# Interface mutations in a nanobody designed against a DUF4926 domain-containing protein

The target, a DUF4926 domain-containing protein, is modelled with the sequence: MEFNQYDVVKVLEIHNPEKLKGCGSGIGYSSPKIGDIGTIVEIYTDPFLGYDIECSDEQGITKWLTTFQPSEIKMELV

The starting nanobody has the sequence: QVQLVESGGGLVQAGGSLRLSCAASGATSSLKYWTWFRQAPGKEREFVAAVQNSGSRTTYLPSVKGRFTISRDNAKNTVYLQMSSLKPEDTAVYYCGGQIFLTFSDGDEYAYWGQGTQVTVSS

This is the structural model for those sequences.
Amino acid sequence: MEFNQYDVVKVLEIHNPEKLKGCGSGIGYSSPKIGDIGTIVEIYTDPFLGYDIECSDEQGITKWLTTFQPSEIKMELV
Amino acid sequence: QVQLVESGGGLVQAGGSLRLSCAASGATSSLKYWTWFRQAPGKEREFVAAVQNSGSRTTYLPSVKGRFTISRDNAKNTVYLQMSSLKPEDTAVYYCGGQIFLTFSDGDEYAYWGQGTQVTVSS
């Protein structure tokens, strides 16, 4: 695993279409999009490896806060 | 298992206030966030507010920020949505949610939902 809590990442690919359904499927006012910059705010290892990633707007308001498993997202350190 | 029961909805004049309550029972310590969502007729379900279960961090839909406040009463295992300066556009069914993992939608084993409470704001 190459990512740590509070890493800043760029979203390159999103592989779980259920994470993209409707604007009401997660916390925030928009869905995750390719190119978004987010921060890993929490890492889970039980029951499975997962990342909580938060993307905020320029006012500091959460655009989205979403849990991704590694298989659901491709991302790179910024 | 977590069960969620909303209350406090009703009819109110524009500019008025309501407080929604969400009484929780069951294994609530596993939840990460408490949430409120709403759905108006003919619209997609919309996130309204969230508060951390183990902290004080909150976030809000921009159109309700400054008018709505989410809070917890841990002793009563209850989450509130205090709504002020209500507008006709706030008319919707409001749903309380308890999230183990974020963004899992309807019927997911990683999130729990109440049945909803109707809020109607007349002009």

The site combines a glycine-rich target loop around Ile27 with strands bearing Tyr44, Leu65, Thr67 and the acidic Glu42 and Glu54. Further target loops contribute Lys19, Asp46 and Phe48. Residues are numbered sequentially along each chain, not by an antibody scheme. All structures and outcomes are computed predictions, untested by experiment. Each mutant derives from, and is compared with, the baseline, meaning the best design so far.

## 1. Positions 35, 57 and 101

Arginine in place of Thr35, with tyrosine in place of both Arg57 and Phe101, gives a large predicted loss. In the baseline, these positions respectively touch target Ile27, form a salt bridge with target Glu54, and lie against target Tyr44 and Phe48. The mutant cannot be placed reliably, although a long, charged side chain plausibly fits poorly beside the isoleucine.

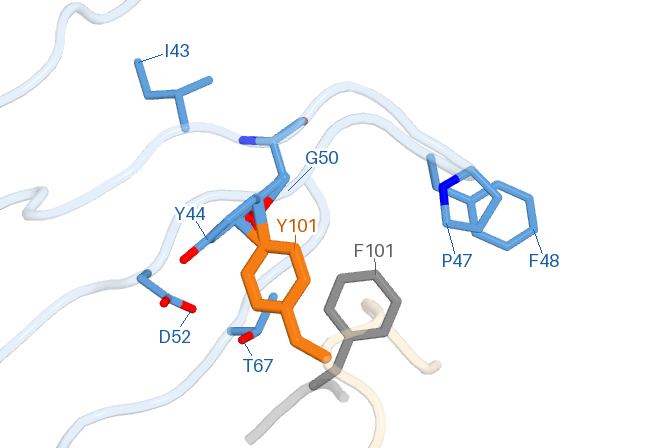
Tyrosine in place of Phe101 near target Tyr44, Pro47 and Phe48, with the old side chain gray, the new one orange and target residues blue. Throughout, dashed lines are the polar contacts of just the one model drawn; the text counts only contacts that most of the models share.

## 2. Positions 106, 110 and 111

Proline in place of Asp106, asparagine in place of Tyr110 and glycine in place of Ala111 are expected to reduce affinity. Of these CDR3 residues, only Tyr110 consistently meets the target, at Phe48, and asparagine gives up that aromatic contact. Proline and glycine may also alter the loop's shape.

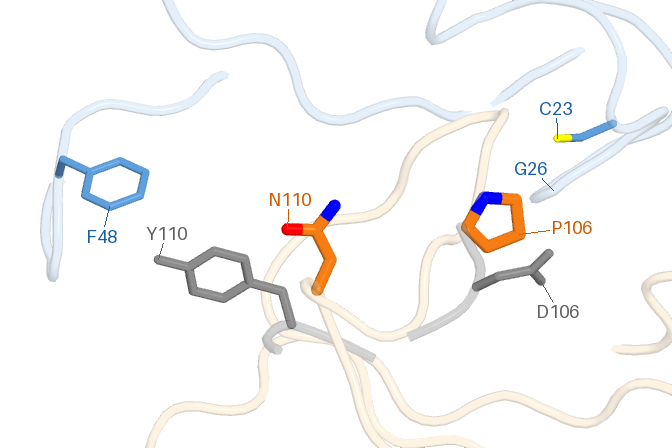
Asparagine in place of Tyr110 and proline in place of Asp106, with target Cys23, Gly26 and Phe48.

## 3. Positions 33, 59 and 104

Leucine in place of Tyr33, alanine in place of Thr59 and serine in place of Phe104 are predicted to be severely damaging. Baseline Tyr33 covers target Ile27 and Leu65, Thr59 meets target Thr62, and Phe104 grazes target Lys19. Every replacement is smaller, suggesting lost packing, but no dependable complex emerges to confirm this.

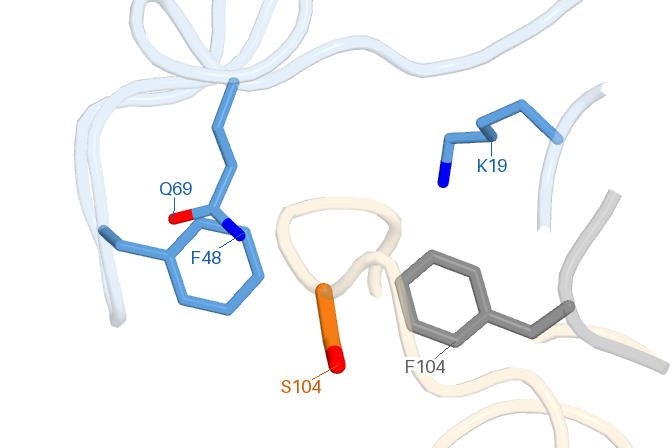
Serine in place of Phe104, overlaid on the baseline pose with target Lys19, Phe48 and Gln69.

## 4. Positions 57, 102 and 105

Lysine in place of Arg57, tyrosine in place of Leu102 and alanine in place of Ser105 are predicted to be tolerated, and the baseline stands. Lysine keeps the positive charge and the salt bridge to target Glu54. Tyr102 still touches target Thr66 but loses leucine's contacts with target Ile27, Leu65 and Thr67. The contacts do not explain why this costs so little.

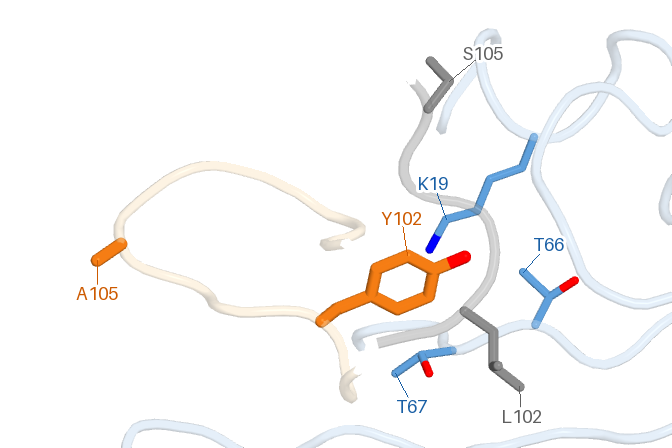
Tyrosine in place of Leu102 and alanine in place of Ser105, with target Lys19, Thr66 and Thr67.

## 5. Positions 35, 102 and 104

Tryptophan in place of Thr35, asparagine in place of Leu102 and glutamate in place of Phe104 are predicted to be harmful. Both Thr35 and Leu102 rest against target Ile27 in the baseline. Tryptophan may crowd that residue and asparagine may be a poor hydrophobic partner, though the mutant's binding mode is uncertain.

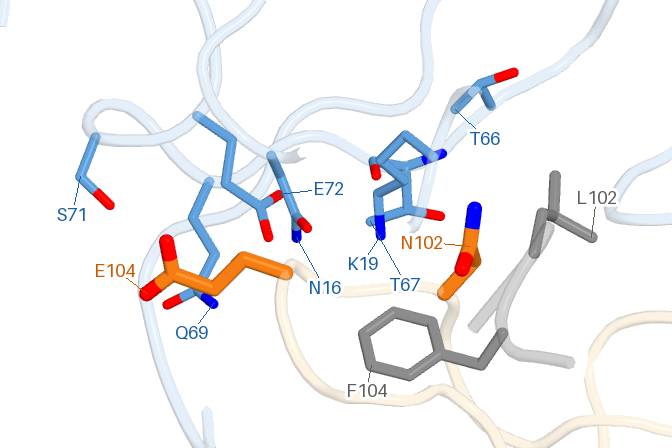
Glutamate in place of Phe104 and asparagine in place of Leu102, overlaid on the baseline pose with target Lys19, Thr67 and Glu72.

## 6. Positions 52, 102 and 105

Lysine in place of Gln52, valine in place of Leu102 and aspartate in place of Ser105 yield a predicted gain, and all enter the baseline. Where glutamine has no lasting contact, Lys52 in CDR2 forms a salt bridge with target Glu42. Val102 preserves leucine's packing and pairs its backbone with that of target Thr67, while Asp105 settles against the oppositely charged target Lys19. Binder Thr103 also gains hydrogen bonds to target Ser25 and Gly26. No single mutation can be credited.

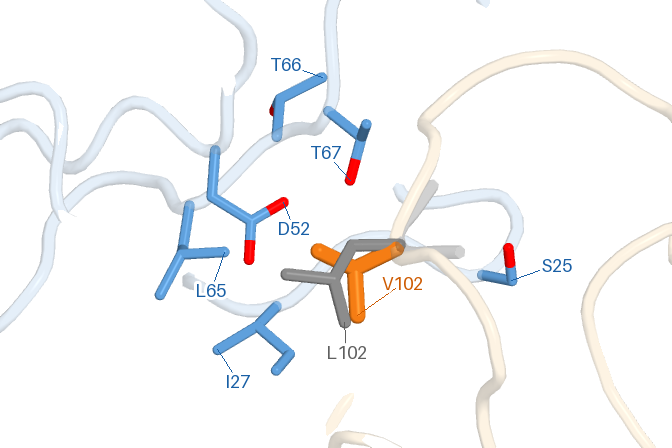
Valine in place of Leu102, with target Ile27, Leu65, Thr66 and Thr67.

## 7. Positions 57, 59 and 101

Tryptophan in place of Arg57, methionine in place of Thr59 and leucine in place of Phe101 are expected to reduce affinity sharply. Trp57 trades the salt bridge to target Glu54 for a hydrogen bond and touches target Leu65, while Met59 leaves target Ile27 and reaches Gly28, Tyr29 and Lys63. Leu101 retains target Phe48 but loses Tyr44, Pro47 and Thr67. The new CDR2 packing apparently fails to compensate.

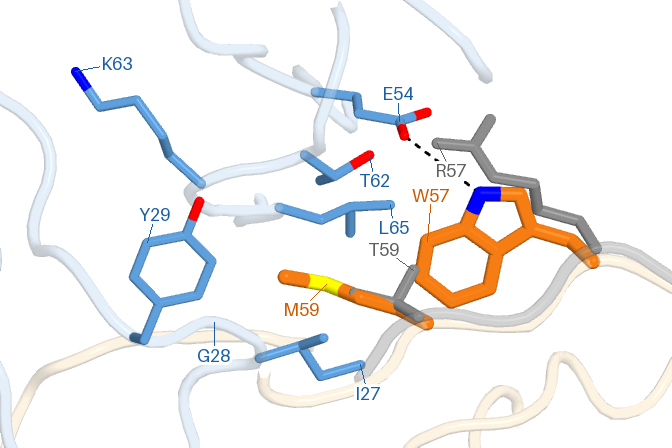
Methionine in place of Thr59 and tryptophan in place of Arg57, with target Tyr29, Glu54, Thr62 and Leu65.

## 8. Positions 59, 102 and 110

Aspartate in place of Thr59, methionine in place of Val102 and valine in place of Tyr110 bring a large predicted loss. Baseline Thr59 and Val102 both contact target Ile27, and Tyr110 meets target Phe48. No credible complex is obtained, so a penalty for charge or extra length beside the isoleucine remains conjecture.

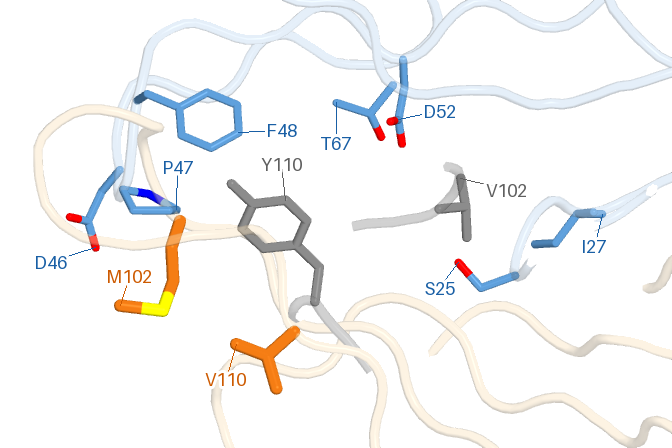
Methionine in place of Val102 and valine in place of Tyr110, overlaid on the baseline pose with target Ile27, Phe48 and Thr67.

## 9. Positions 99, 102 and 106

Arginine in place of Gln99, leucine in place of Val102 and valine in place of Asp106 are predicted to be damaging. Arg99 leans on target Ser25, and Leu102 reproduces valine's contacts, so the backbone pairing does not require valine. The cost may be indirect: binder Thr103 loses its hydrogen bonds to the glycine-rich loop, and binder Asp105 approaches the like-charged target Glu72.

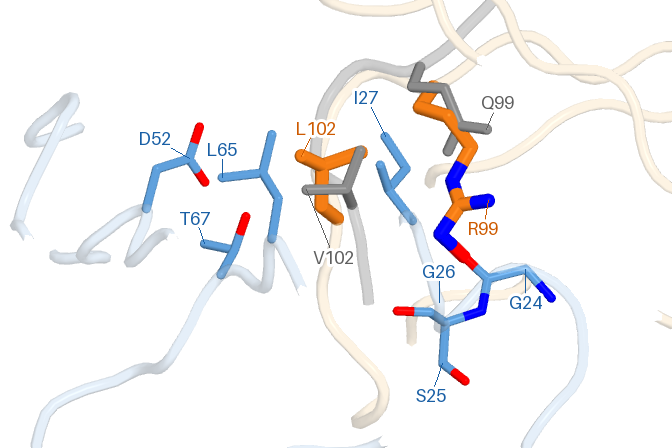
Leucine in place of Val102 and arginine in place of Gln99, with target Ser25, Ile27 and Thr67.

## 10. Positions 99, 101 and 104

Tyrosine in place of both Gln99 and Phe104, with arginine in place of Phe101, is expected to enhance affinity, and this mutant becomes the baseline. Whereas glutamine only brushes target Ser25, Tyr99 hydrogen-bonds to its backbone and contacts target Ile27. Arg101 gives up target Pro47 and Phe48, but keeps Tyr44 and Thr67 and bonds to the Asp46 backbone. Tyr104 retains target Lys19, Leu20 and Phe68, adding Ile14, Glu72 and a bond to the His15 backbone. Each new side chain thus combines packing with a hydrogen bond to the target's main chain, a plausible shared source of the gain.

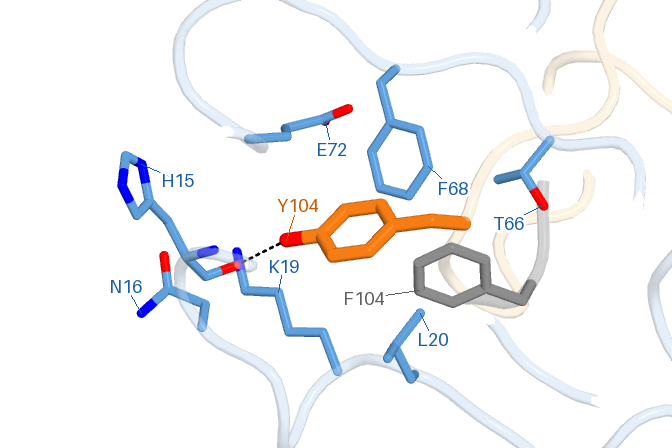
Tyrosine in place of Phe104, with target His15, Lys19, Leu20, Phe68 and Glu72.

## 11. Positions 50, 101 and 104

Glutamate in place of Ala50, tyrosine in place of Arg101 and arginine in place of Tyr104 are predicted to be very harmful. The mutant has no well-defined placement. Glutamate presumably brings a charge to where alanine touches target Ile27, while the other mutations remove the side chains bonded to target Asp46 and His15.

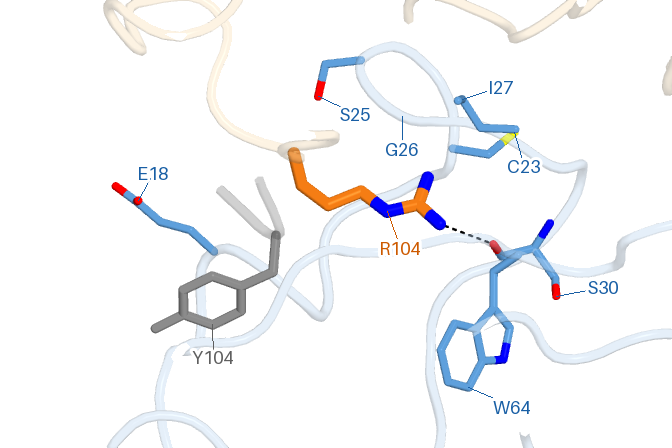
Arginine in place of Tyr104, with target Glu18, Ser25, Ile27 and Trp64.

## 12. Positions 32, 35 and 102

With valine in place of Lys32, tryptophan in place of Thr35 and serine in place of Val102, the predicted loss is large. The nanobody shifts, although Val32 still meets target Tyr44. Trp35 contacts target Gly24 instead of Ile27, and Ser102 loses both valine's packing and its bonds to target Thr67. Bulk at 35 and polarity at 102 may together unseat the interface.

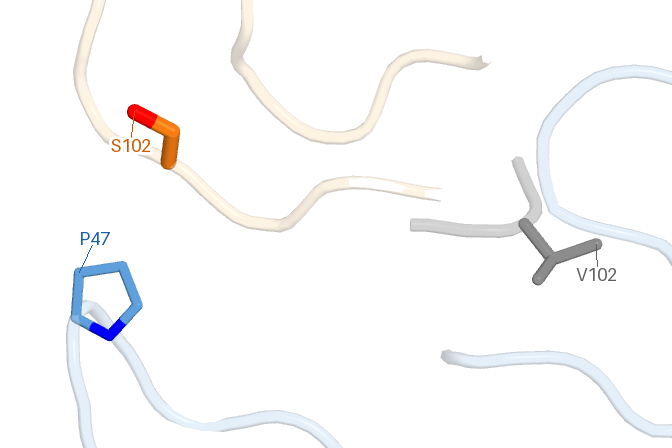
Serine in place of Val102, with target Pro47.

## 13. Positions 101, 102 and 106

Phenylalanine in place of Arg101, leucine in place of Val102 and proline in place of Asp106 are expected to reduce affinity. Phe101 recovers target Pro47 and Phe48 but cannot bond to Asp46, while Leu102 stays paired with target Thr67. In this baseline, Asp106 touches target Lys21 and hydrogen-bonds to target Ser25, and proline keeps neither interaction. The polar contacts appear to outweigh the restored packing.

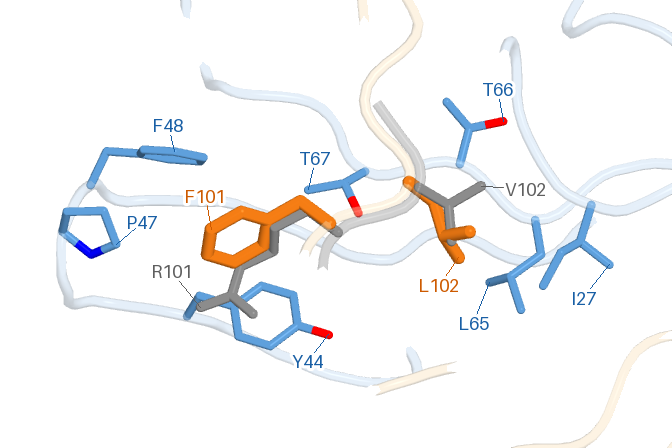
Leucine in place of Val102 and phenylalanine in place of Arg101, with target Ile27, Tyr44, Phe48 and Thr67.

## 14. Positions 101, 104 and 105

Phenylalanine in place of both Arg101 and Tyr104, with serine in place of Asp105, is predicted to be strongly damaging. These returns to the starting residues remove the hydrogen bonds to target Asp46 and His15. Phe104 also loses target Ile14, Phe68 and Glu72, and Ser105 scarcely reaches target Lys19. The tyrosine hydroxyl may help seat its ring, but this mutant does not isolate that effect.

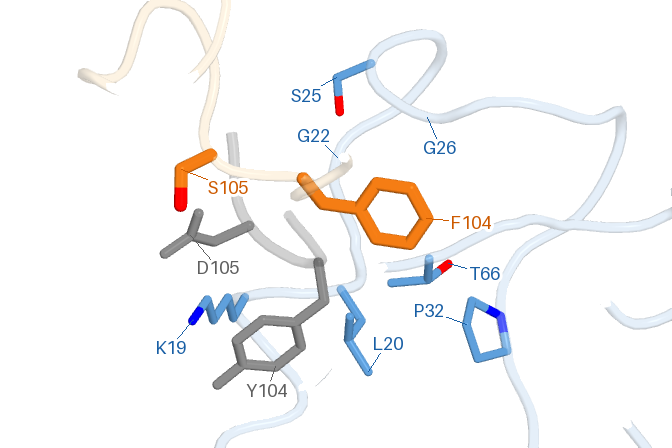
Phenylalanine in place of Tyr104 and serine in place of Asp105, with target Lys19, Leu20, Gly26 and Pro32.

## 15. Positions 101, 103 and 106

Asparagine in place of Arg101, methionine in place of Thr103 and proline in place of Asp106 produce a large predicted loss. The shorter Asn101 keeps only target Tyr44, and Pro106 has no stable partner. Met103 engages target Tyr44, Gly50, Thr67 and Gln69, far more than threonine does, but the nanobody moves and its Val102 leaves target Gly26 and Ile27. The added contacts seem to come at the expense of central ones.

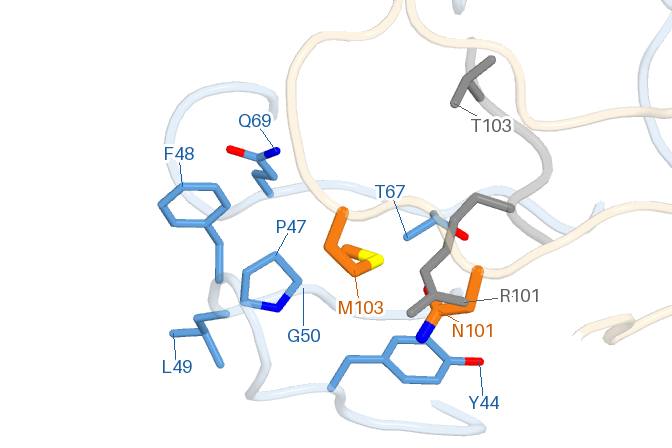
Methionine in place of Thr103 and asparagine in place of Arg101, with target Tyr44, Gly50, Thr67 and Gln69.

## 16. Positions 35, 52 and 99

Isoleucine in place of Thr35, tyrosine in place of Lys52 and arginine in place of Tyr99 are expected to reduce affinity greatly. In an altered pose, Ile35 still touches target Ile27, while Tyr52 exchanges the salt bridge to target Glu42 for hydrogen bonds to Glu54 and Thr62. Binder Lys32 takes up that bridge. Arg99 disengages and framework Arg45 releases target Gly24, suggesting a looser hold on the glycine-rich loop.

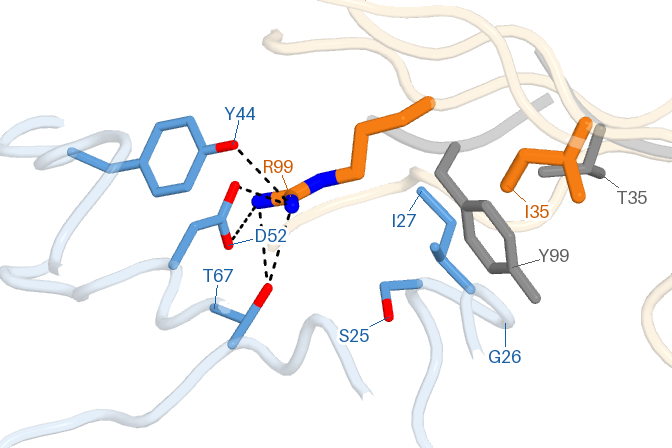
Arginine in place of Tyr99 and isoleucine in place of Thr35, with target Ser25, Gly26 and Ile27.

## 17. Positions 57, 99 and 111

Tyrosine in place of Arg57, tryptophan in place of Tyr99 and serine in place of Ala111 are predicted to be advantageous, and all are kept. Tyr57 gives up the salt bridge to target Glu54 but hydrogen-bonds to target Thr62 and lies against Leu65. Its presence in mutant 1 therefore need not explain that loss. Trp99 loses tyrosine's hydrogen bond but covers target Ser25 and Gly26, whose exposed backbone may suit a broad ring. Framework Arg45 gains a bond to target Ser25, while Ser111 makes no persistent contact.

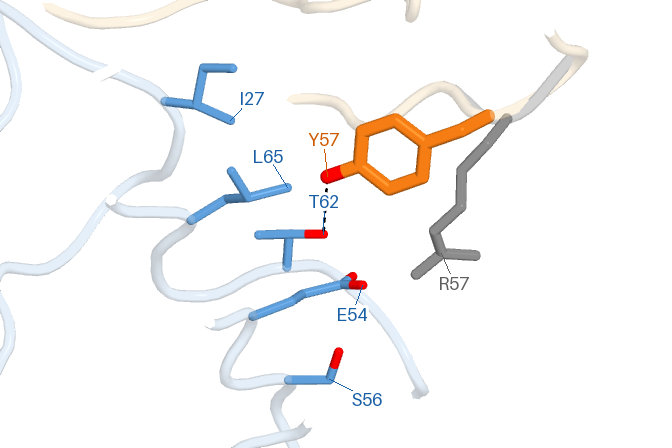
Tyrosine in place of Arg57, with target Glu54, Thr62 and Leu65.

## The resulting design and the target's preferences

The best design accumulates mutants 6, 10 and 17, for a large predicted gain over the start: QVQLVESGGGLVQAGGSLRLSCAASGATSSLKYWTWFRQAPGKEREFVAAVKNSGSYTTYLPSVKGRFTISRDNAKNTVYLQMSSLKPEDTAVYYCGGWIRVTYDDGDEYSYWGQGTQVTVSS

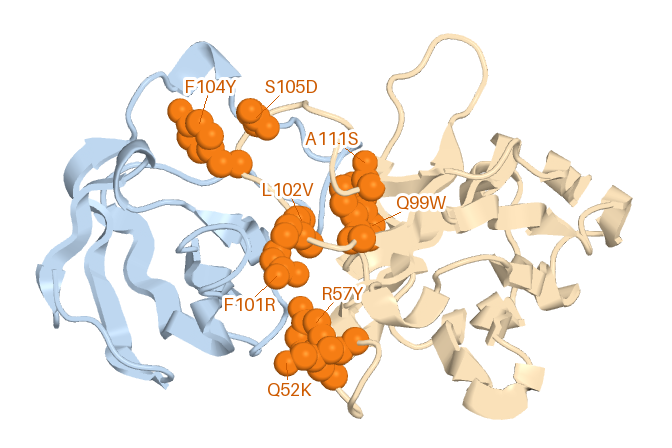
The final complex, with the target pale blue, the binder pale orange and side chains that differ from the start as orange spheres.

Because mutations come in groups, preferences at single positions are inferences. The predictions favor enclosing target Ile27 with binder Tyr33, Phe47 and compact, uncharged residues at 35, 50 and 102, the last also pairing with the backbone of target Thr67. The adjoining glycine-rich loop is best covered by an aromatic residue at 99 alongside framework Phe37 and Arg45.

Around this core, they favor side chains that both pack and hydrogen-bond: Arg101 at target Tyr44 and Asp46, Tyr104 at target His15 and Phe68, and Tyr57 and Thr59 at target Thr62. Lysines at 32 and 52 complement target Glu42, as Asp105 does target Lys19, whereas the salt bridge to target Glu54 appears replaceable.

The predictions disfavor larger residues at 35, acids at 50 or 59, arginine at 99, small polar residues at 102 and replacement of Asp106. They also argue against new contacts that displace the nanobody from the glycine-rich loop.